Our target was a bacterial adenylyl-sulfate kinase: MSNIFRYNFNISKADRQRIHKHKAFLVLFTGLSCSGKSSIANALELKLNHLNVSTYTLDGDNIRLGISNDLGFSAEDRTENVRRIAEIGNLFIDAGVVTLACFVSPYIKDRDNVKKIVGHDNYIEIFVNTSLEECERRDTKGLYKKARKGEIKNMTGISAPYEIPVSPDLEIDTVKDSIDKSVDKIFKLLEKKLYE

We started from this nanobody, numbered sequentially along the chain: QVQLQESGGGLVQPGGSLRLSCAASGLTRPAIAMSWYRQAPGKERELVATTALNGRKKQYADSVKGRFTISRDNAKNTVSLQMNSLKPEDTAVYYCNLEYLRSNVEYSYWGQGTQVTVSS

The predicted pose of the binder on its target:
Amino acid sequence: MSNIFRYNFNISKADRQRIHKHKAFLVLFTGLSCSGKSSIANALELKLNHLNVSTYTLDGDNIRLGISNDLGFSAEDRTENVRRIAEIGNLFIDAGVVTLACFVSPYIKDRDNVKKIVGHDNYIEIFVNTSLEECERRDTKGLYKKARKGEIKNMTGISAPYEIPVSPDLEIDTVKDSIDKSVDKIFKLLEKKLYE
Amino acid sequence: QVQLQESGGGLVQPGGSLRLSCAASGLTRPAIAMSWYRQAPGKERELVATTALNGRKKQYADSVKGRFTISRDNAKNTVSLQMNSLKPEDTAVYYCNLEYLRSNVEYSYWGQGTQVTVSS
Repeated sequence: MSNIFRYNFNISKADRQRIHKHKAFLVLFTGLSCSGKSSIANALELKLNHLNVSTYTLDGDNIRLGISNDLGFSAEDRTENVRRIAEIGNLFIDAGVVTLACFVSPYIKDRDNVKKIVGHDNYIEIFVNTSLEECERRDTKGLYKKARKGEIKNMTGISAPYEIPVSPDLEIDTVKDSIDKSVDKIFKLLEKKLYE
Repeated sequence: QVQLQESGGGLVQPGGSLRLSCAASGLTRPAIAMSWYRQAPGKERELVATTALNGRKKQYADSVKGRFTISRDNAKNTVSLQMNSLKPEDTAVYYCNLEYLRSNVEYSYWGQGTQVTVSS
């Protein structure tokens, strides 16, 4: 980096946020594989869209098929994939787009690296807290059953660890709260950051 | 349902070569990683080689580097292992493994294995 010069463009993130009429940041959803993360994230994105908030959801499957198609599932490759997702998210945030990321991200160190890359003020962590027992009870697709038979690799809570967030910005109790109630709680949190 | 069919195993003299092949059927999306593992009698299954979707980044066990080459053909959903300069220590059942990601769940499928025996 020592022989690379930074060019200061006239249009900034603040200018793009002015056009969008809201601020931008990353919302990371974390929790066990069957916790309901994707359902809540999808419902939130729909609500934000109806309110004219510009959003984009970073989908781990699509990242693996495209930008990360040179990566496998080694520990080194998993860490590199998370780094790439964070860097992509940082570009969307700079473009003024509220970015949703919905992936398991079982390790605190990896989530901390996302926070470091996008910046502490641009990172909102939503912990979708569904216990392992409840995930297994809900197991409508048989994913936990398949994991216990060895058909699914690295299922969190079964064959891989999941490190509970230390200080999430919001914790969702999926037993107590419906998807709609969960979205309402998340939106109240985001509304403050969107329109400051 | 995903199924893996392995071929190419057999008996070979030390210094010889074999080519293993594995064809996958029932895929609805590309495999993220395709790999070869092996298990010798009394030992745990070990990774031999793995390759990612674009086929350029490959990883090998130290014991086979320079002798084995993994390759994949995404159009045919096949992965191959070219095994050169075979040694008696390479004697094992070789297993094809395929991994893909769907909705943040990592699926892993295994073939039934093919025997490779390196003996005088």

Every structure and outcome you'll hear about reflects a model's prediction, and none was measured in a lab.

The first candidate changed S to D at position 108, in the binder's CDR3. Per the model, binding moved neither up nor down. Like serine, aspartate made a backbone hydrogen bond with the target's E151 and lay against its K153, but it formed no salt bridge with that lysine. A few contacts appeared elsewhere, to no clear benefit, and we kept the starting design as the parent sequence.

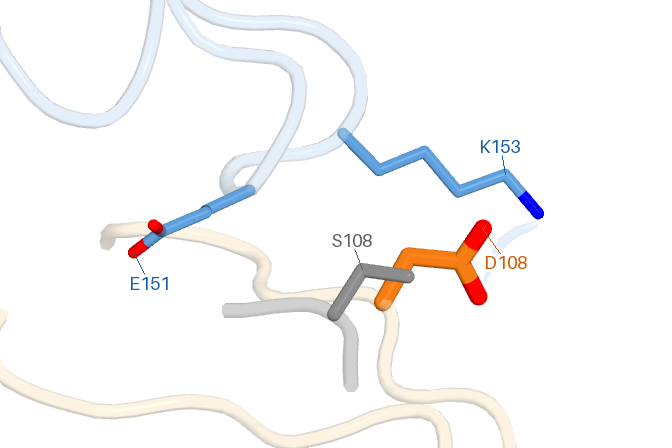
S to D at position 108 near the target's E151 and K153, with the old side chain gray, the new one orange and target residues blue. Dashes in these pictures mark polar contacts in a single prediction; the text goes by what most predictions agree on, which may be fewer bonds.

Now, when it came to K to T at position 57, in CDR2, predicted binding got better. Lysine had formed a salt bridge with the target's D77, whereas threonine rested against its D70. Elsewhere, the binder's R29 reached the target's L65, and the binder's V105 reached L143, but both contacts had also appeared in the previous candidate. Perhaps a short side chain simply fitted here more easily than a long, flexible one. This became the parent sequence.

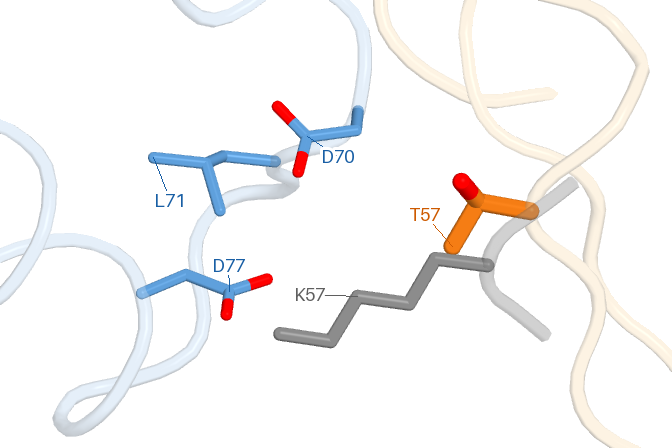
K to T at position 57, with the target's D70, L71 and D77.

L to R at position 53, also in CDR2, was a large loss for predicted binding. Arginine kept the backbone hydrogen bond and the contact with the target's N69, but lost leucine's contact with the target's L65. We had traded a leucine-to-leucine contact for a charged group, so this spot probably preferred a nonpolar side chain.

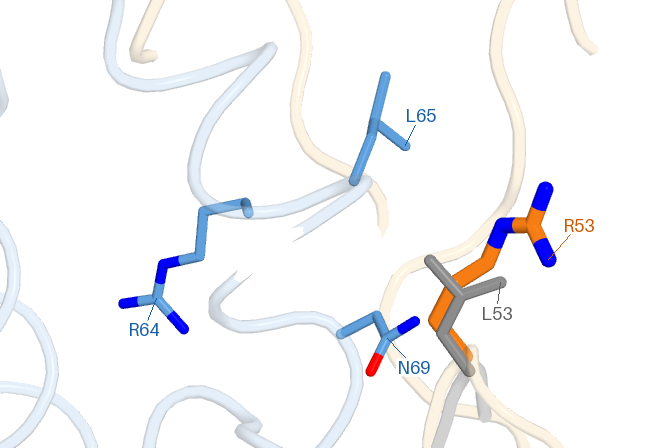
L to R at position 53, with the target's R64, L65 and N69.

Back in CDR3, after N to L at position 104, modelled binding stayed level with the parent sequence. The backbone hydrogen bond to the target's D61 survived, and leucine added contacts with its G60, C102 and F103. Meanwhile, the binder's L101 let go of the target's F73, and the binder's V105 let go of L143, which may have offset the gains.

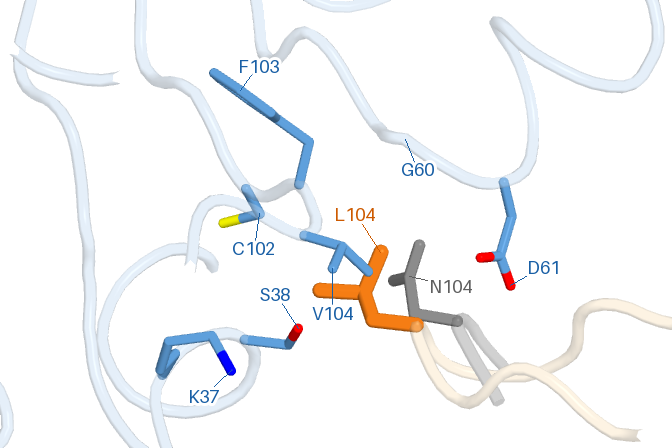
N to L at position 104, with target residues including G60, D61, C102 and F103.

And with N to H at position 104? Predicted binding stayed where it was. Histidine kept the backbone bond to the target's D61 and added hydrogen bonds to its D59 and the backbone of its C102. The binder's L101 and V105 lost the same contacts as before, so polar additions did no more for us than greasy ones had.

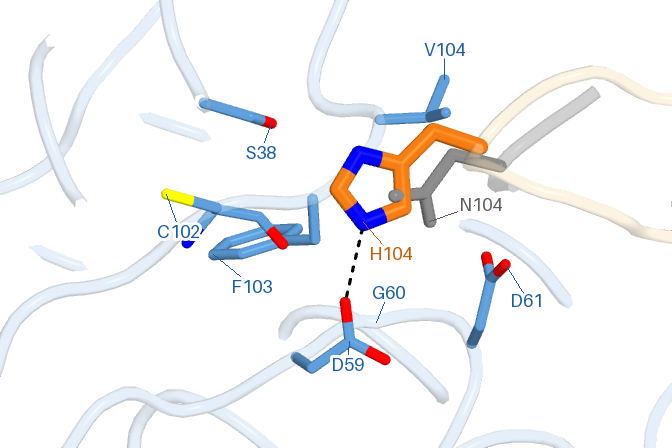
N to H at position 104, with target residues including D59, D61 and C102.

Pairing N to H at position 54, in CDR2, with N to E at position 104 was a large loss for computed binding. Histidine kept asparagine's contacts with the target's N69 and D70. Glutamate kept the backbone bond to D61, touched the target's F103 and gained a salt bridge with its K37. Only the contact between the binder's T57 and the target's D70 disappeared. That hardly explained such a drop, and this candidate alone couldn't tell us which mutation was responsible.

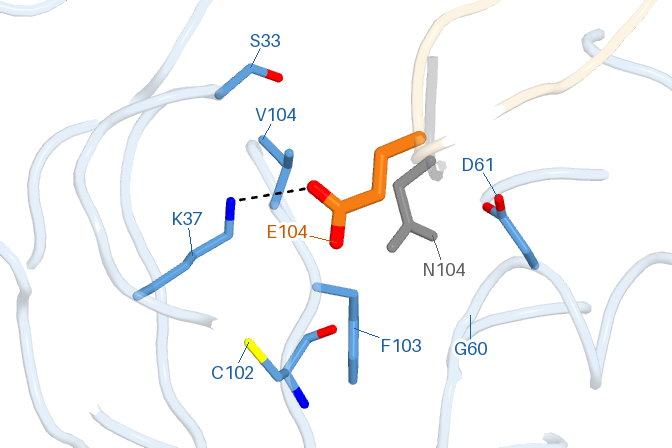
N to E at position 104, with target residues including K37, D61 and F103.

After Y to F at position 107, in CDR3, the model had binding moving neither up nor down. The ring still lay against the target's I152 and now also touched its L143. With those nonpolar neighbors, tyrosine's hydroxyl seemed dispensable, but removing it earned nothing, and tyrosine stayed.

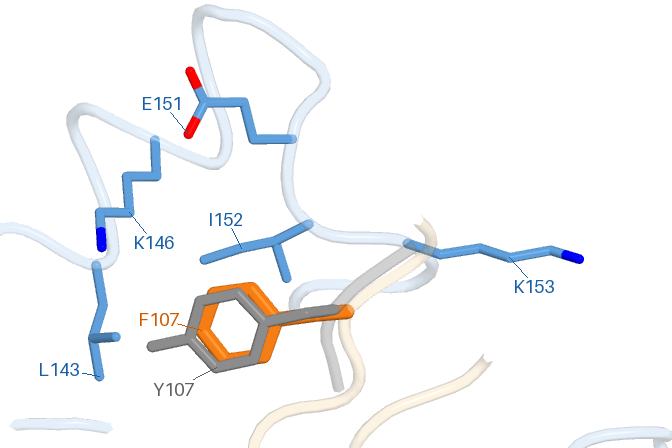
Y to F at position 107, with target residues including L143 and I152.

Next door, with S to T at position 108, predicted binding held steady. Threonine reproduced serine's backbone bond to the target's E151 and its contact with K153, while the binder's L101 slipped off the target's F73. A backbone bond can be made by many residues, which may be why this position was so forgiving.

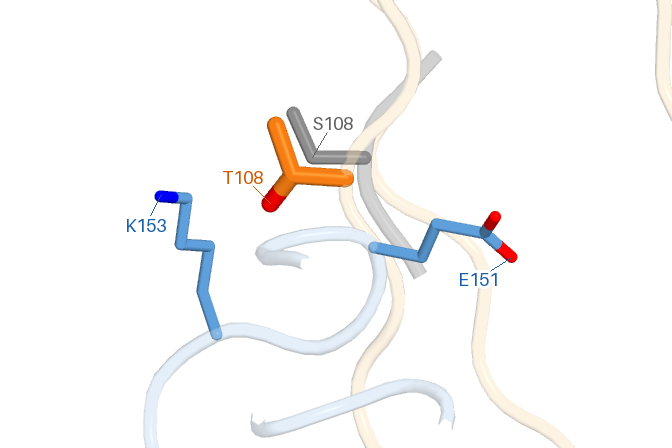
S to T at position 108, with the target's E151 and K153.

A to L at position 52, in CDR2, together with R to Y at position 102, in CDR3, was a gain for predicted binding. In the parent sequence, alanine had touched only the target's D70, whereas leucine spread across D70, L71 and G72. At the binder's position 102, arginine and tyrosine alike only grazed the target's D61. Fuller packing by leucine was a plausible explanation, but the mutations came together, so neither could claim the credit. We carried both into the new parent sequence.

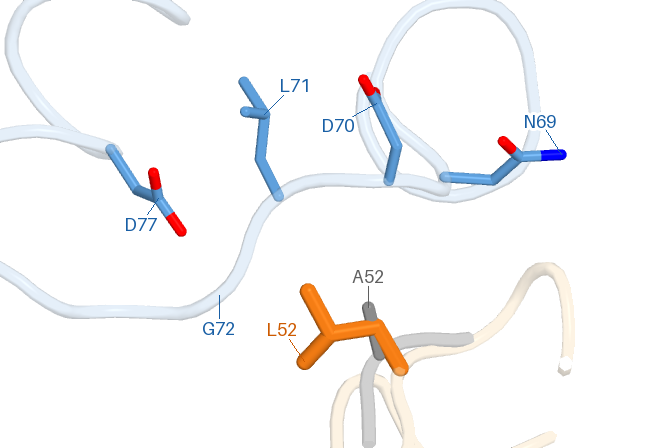
A to L at position 52, with target residues including D70, L71 and G72.

Then came L to W at position 52 with L to A at position 101, in CDR3. Per the model, binding moved sharply downward. For all its size, tryptophan only brushed the target's loop from N69 to G72. Alanine at 101 still touched the target's F73 but no longer reached its D61 or R64. A new hydrogen bond from the binder's R29 to the target's N62 didn't make up the difference. Packing had thinned in both places, and either could have been to blame.

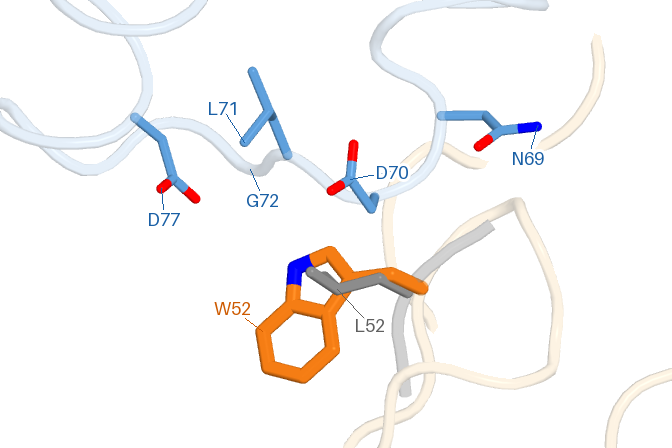
L to W at position 52, with the target's N69, D70, L71, G72 and D77.

When it came to L to P at position 52, on its own, predicted binding got worse. Proline kept the target's D70 but lost L71 and G72. This was despite new hydrogen bonds from the binder's T57 to the backbone of D70, and from the binder's S103 to the target's K141. I took that as support for leucine's reach across the loop, although proline's rigid backbone may also have mattered.

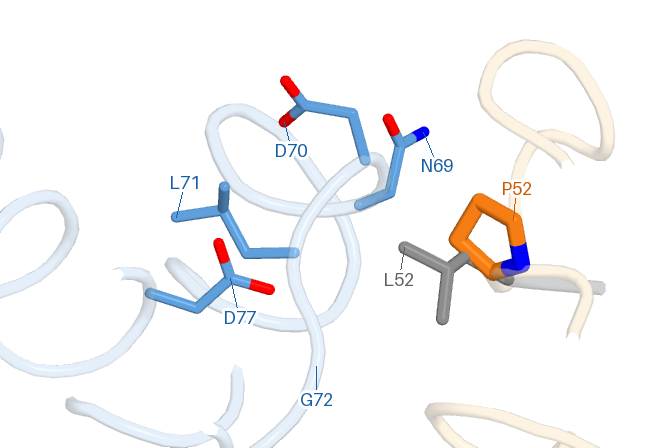
L to P at position 52, with target residues including D70, L71 and G72.

E to Q at position 99, in CDR3, was binding-neutral in the prediction. Glutamine gave up the salt bridge with the target's K153 but kept the contact with its F73. The two side chains are nearly the same shape, so apparently the charge contributed little. We kept the glutamate.

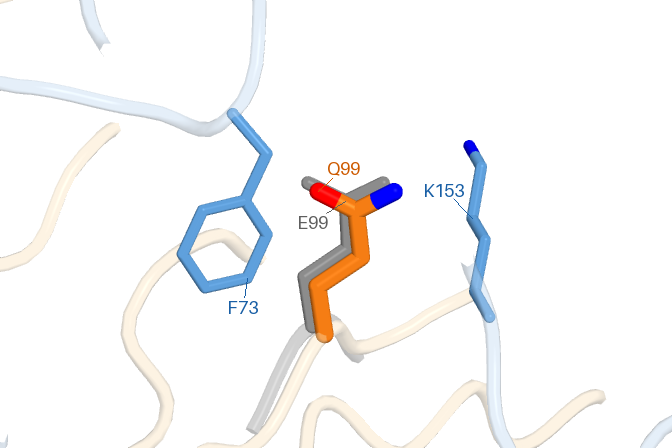
E to Q at position 99, with the target's F73 and K153.

After L to I at position 53 with S to K at position 103, in CDR3, modelled binding neither rose nor fell. Isoleucine touched the target's L65 and N69, though the backbone bond to N69 dropped out. Lysine kept serine's backbone bond to D61 while bringing its positive charge near the target's K141, and the binder's L101 lost the target's F73. Those looked like liabilities, yet the design absorbed them. Notice that isoleucine, unlike arginine earlier, preserved the L65 contact.

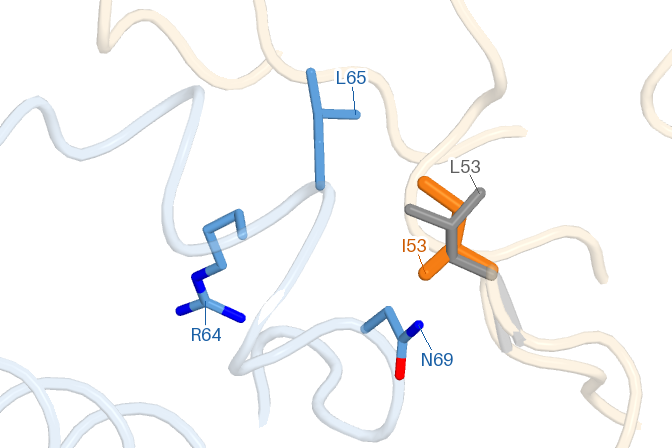
L to I at position 53, with the target's R64, L65 and N69.

Now, for L to I at position 53 with R to S at position 56, both in CDR2, predicted binding stayed put. This time isoleucine retained all of leucine's contacts, backbone bond included. Neither residue at 56 engaged the target consistently, and the binder's Y107 picked up the target's L143. Again, an aliphatic side chain at 53 seemed to be enough.

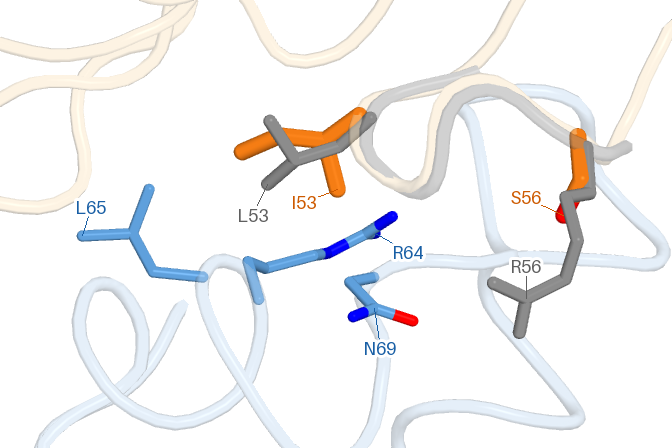
L to I at position 53 and R to S at position 56, with the target's R64, L65 and N69.

N to S at position 104 was neutral for computed binding. In this parent sequence, asparagine had also touched the target's V104. The smaller serine lost that contact but held the backbone bond to the target's D61, suggesting that the backbone mattered more here than the side chain.

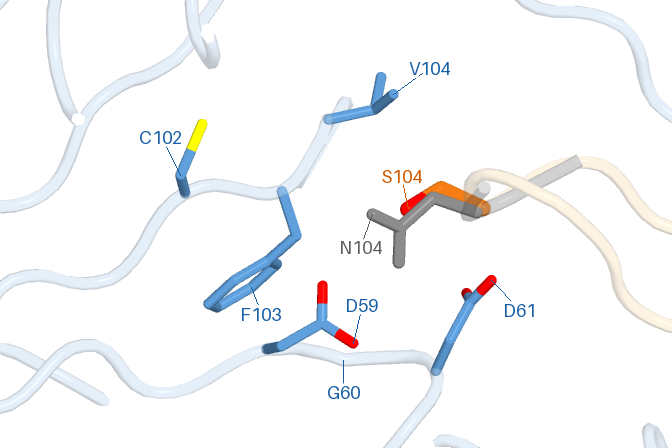
N to S at position 104, with target residues including D61 and V104.

With N to E at position 104, this time alone, the model had binding moving neither way. Glutamate again formed a salt bridge with the target's K37, kept the D61 backbone bond and touched the target's F103 and V104. The binder's S103 also gained a hydrogen bond to K141. Since glutamate was tolerated, suspicion for the earlier large drop shifted toward histidine at 54, although the parent sequence had changed in between.

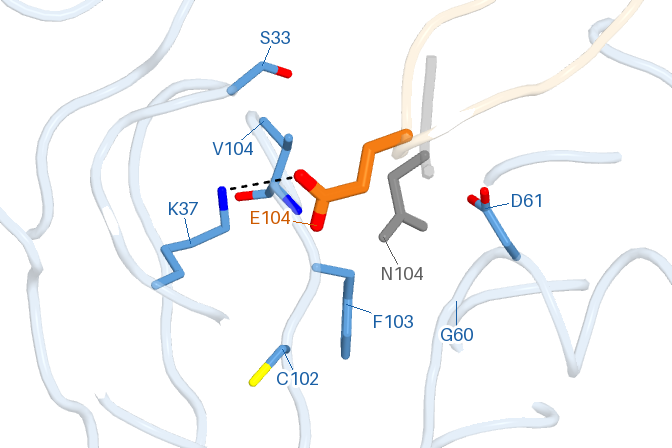
N to E at position 104, with target residues including K37, D61, F103 and V104.

When it came to S to T at position 108, on the current parent sequence, predicted binding stayed where it was. Serine here no longer made the backbone bond to the target's E151, and both residues simply leaned on its K153. As before, the binder's L101 lost the target's F73, and the extra methyl group bought nothing.

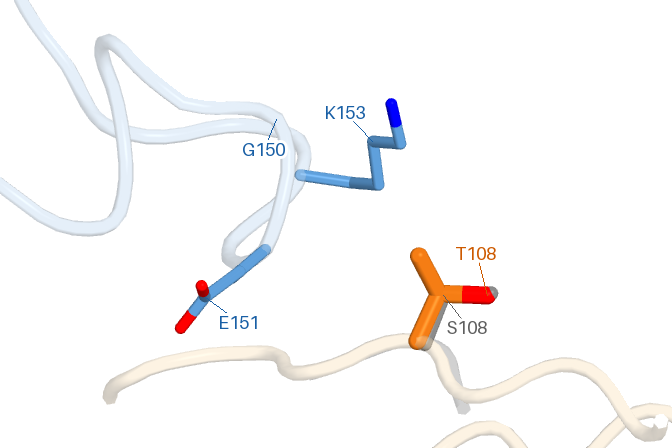
S to T at position 108, with the target's G150, E151 and K153.

So the best design carried K to T at position 57, A to L at position 52 and R to Y at position 102. It was predicted to bind better than the start, with moderate confidence in the modelled interface.

Here is its sequence: QVQLQESGGGLVQPGGSLRLSCAASGLTRPAIAMSWYRQAPGKERELVATTLLNGRTKQYADSVKGRFTISRDNAKNTVSLQMNSLKPEDTAVYYCNLEYLYSNVEYSYWGQGTQVTVSS

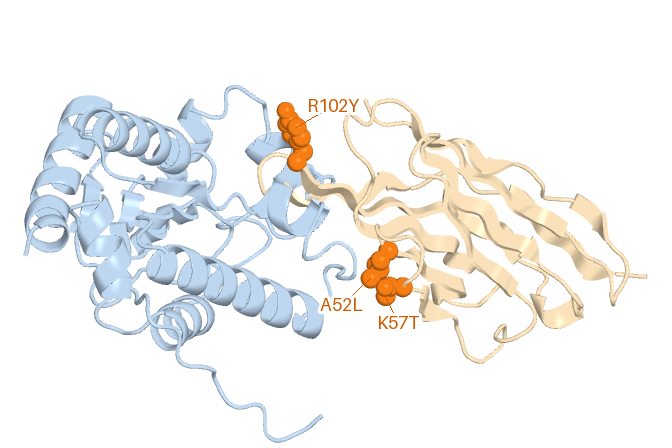
The final complex, with the target pale blue, the binder pale orange and the side chains that differ from the start as orange spheres.

What, then, did this target want? The predictions favored medium-sized aliphatic side chains in the binder's CDR2: leucine at 52 across the target's D70 to G72, and leucine or isoleucine at 53 against its L65 and N69. They also favored threonine over lysine at 57, even at the cost of a salt bridge.

The rest of the modelled grip came largely from the binder's L101, against the target's D61, R64 and F73, and from backbone bonds between the binder's positions 103 and 104 and that same D61. The binder's R29 and E106 made salt bridges with the target's D61 and R78, respectively, its I32 met R64 and F73, and its V105 met I152, though we never varied those residues. Either aromatic ring served at 107, and positions 99, 104 and 108 accepted everything we tried singly.

The predictions argued against arginine at 53 and proline at 52. Less firmly, because they came in paired mutations, they argued against tryptophan at 52, alanine at 101 and histidine at 54. Above all, they favored close packing against the target's stretch from L65 to G72, while extra hydrogen bonds and salt bridges from CDR3 brought no predicted gain.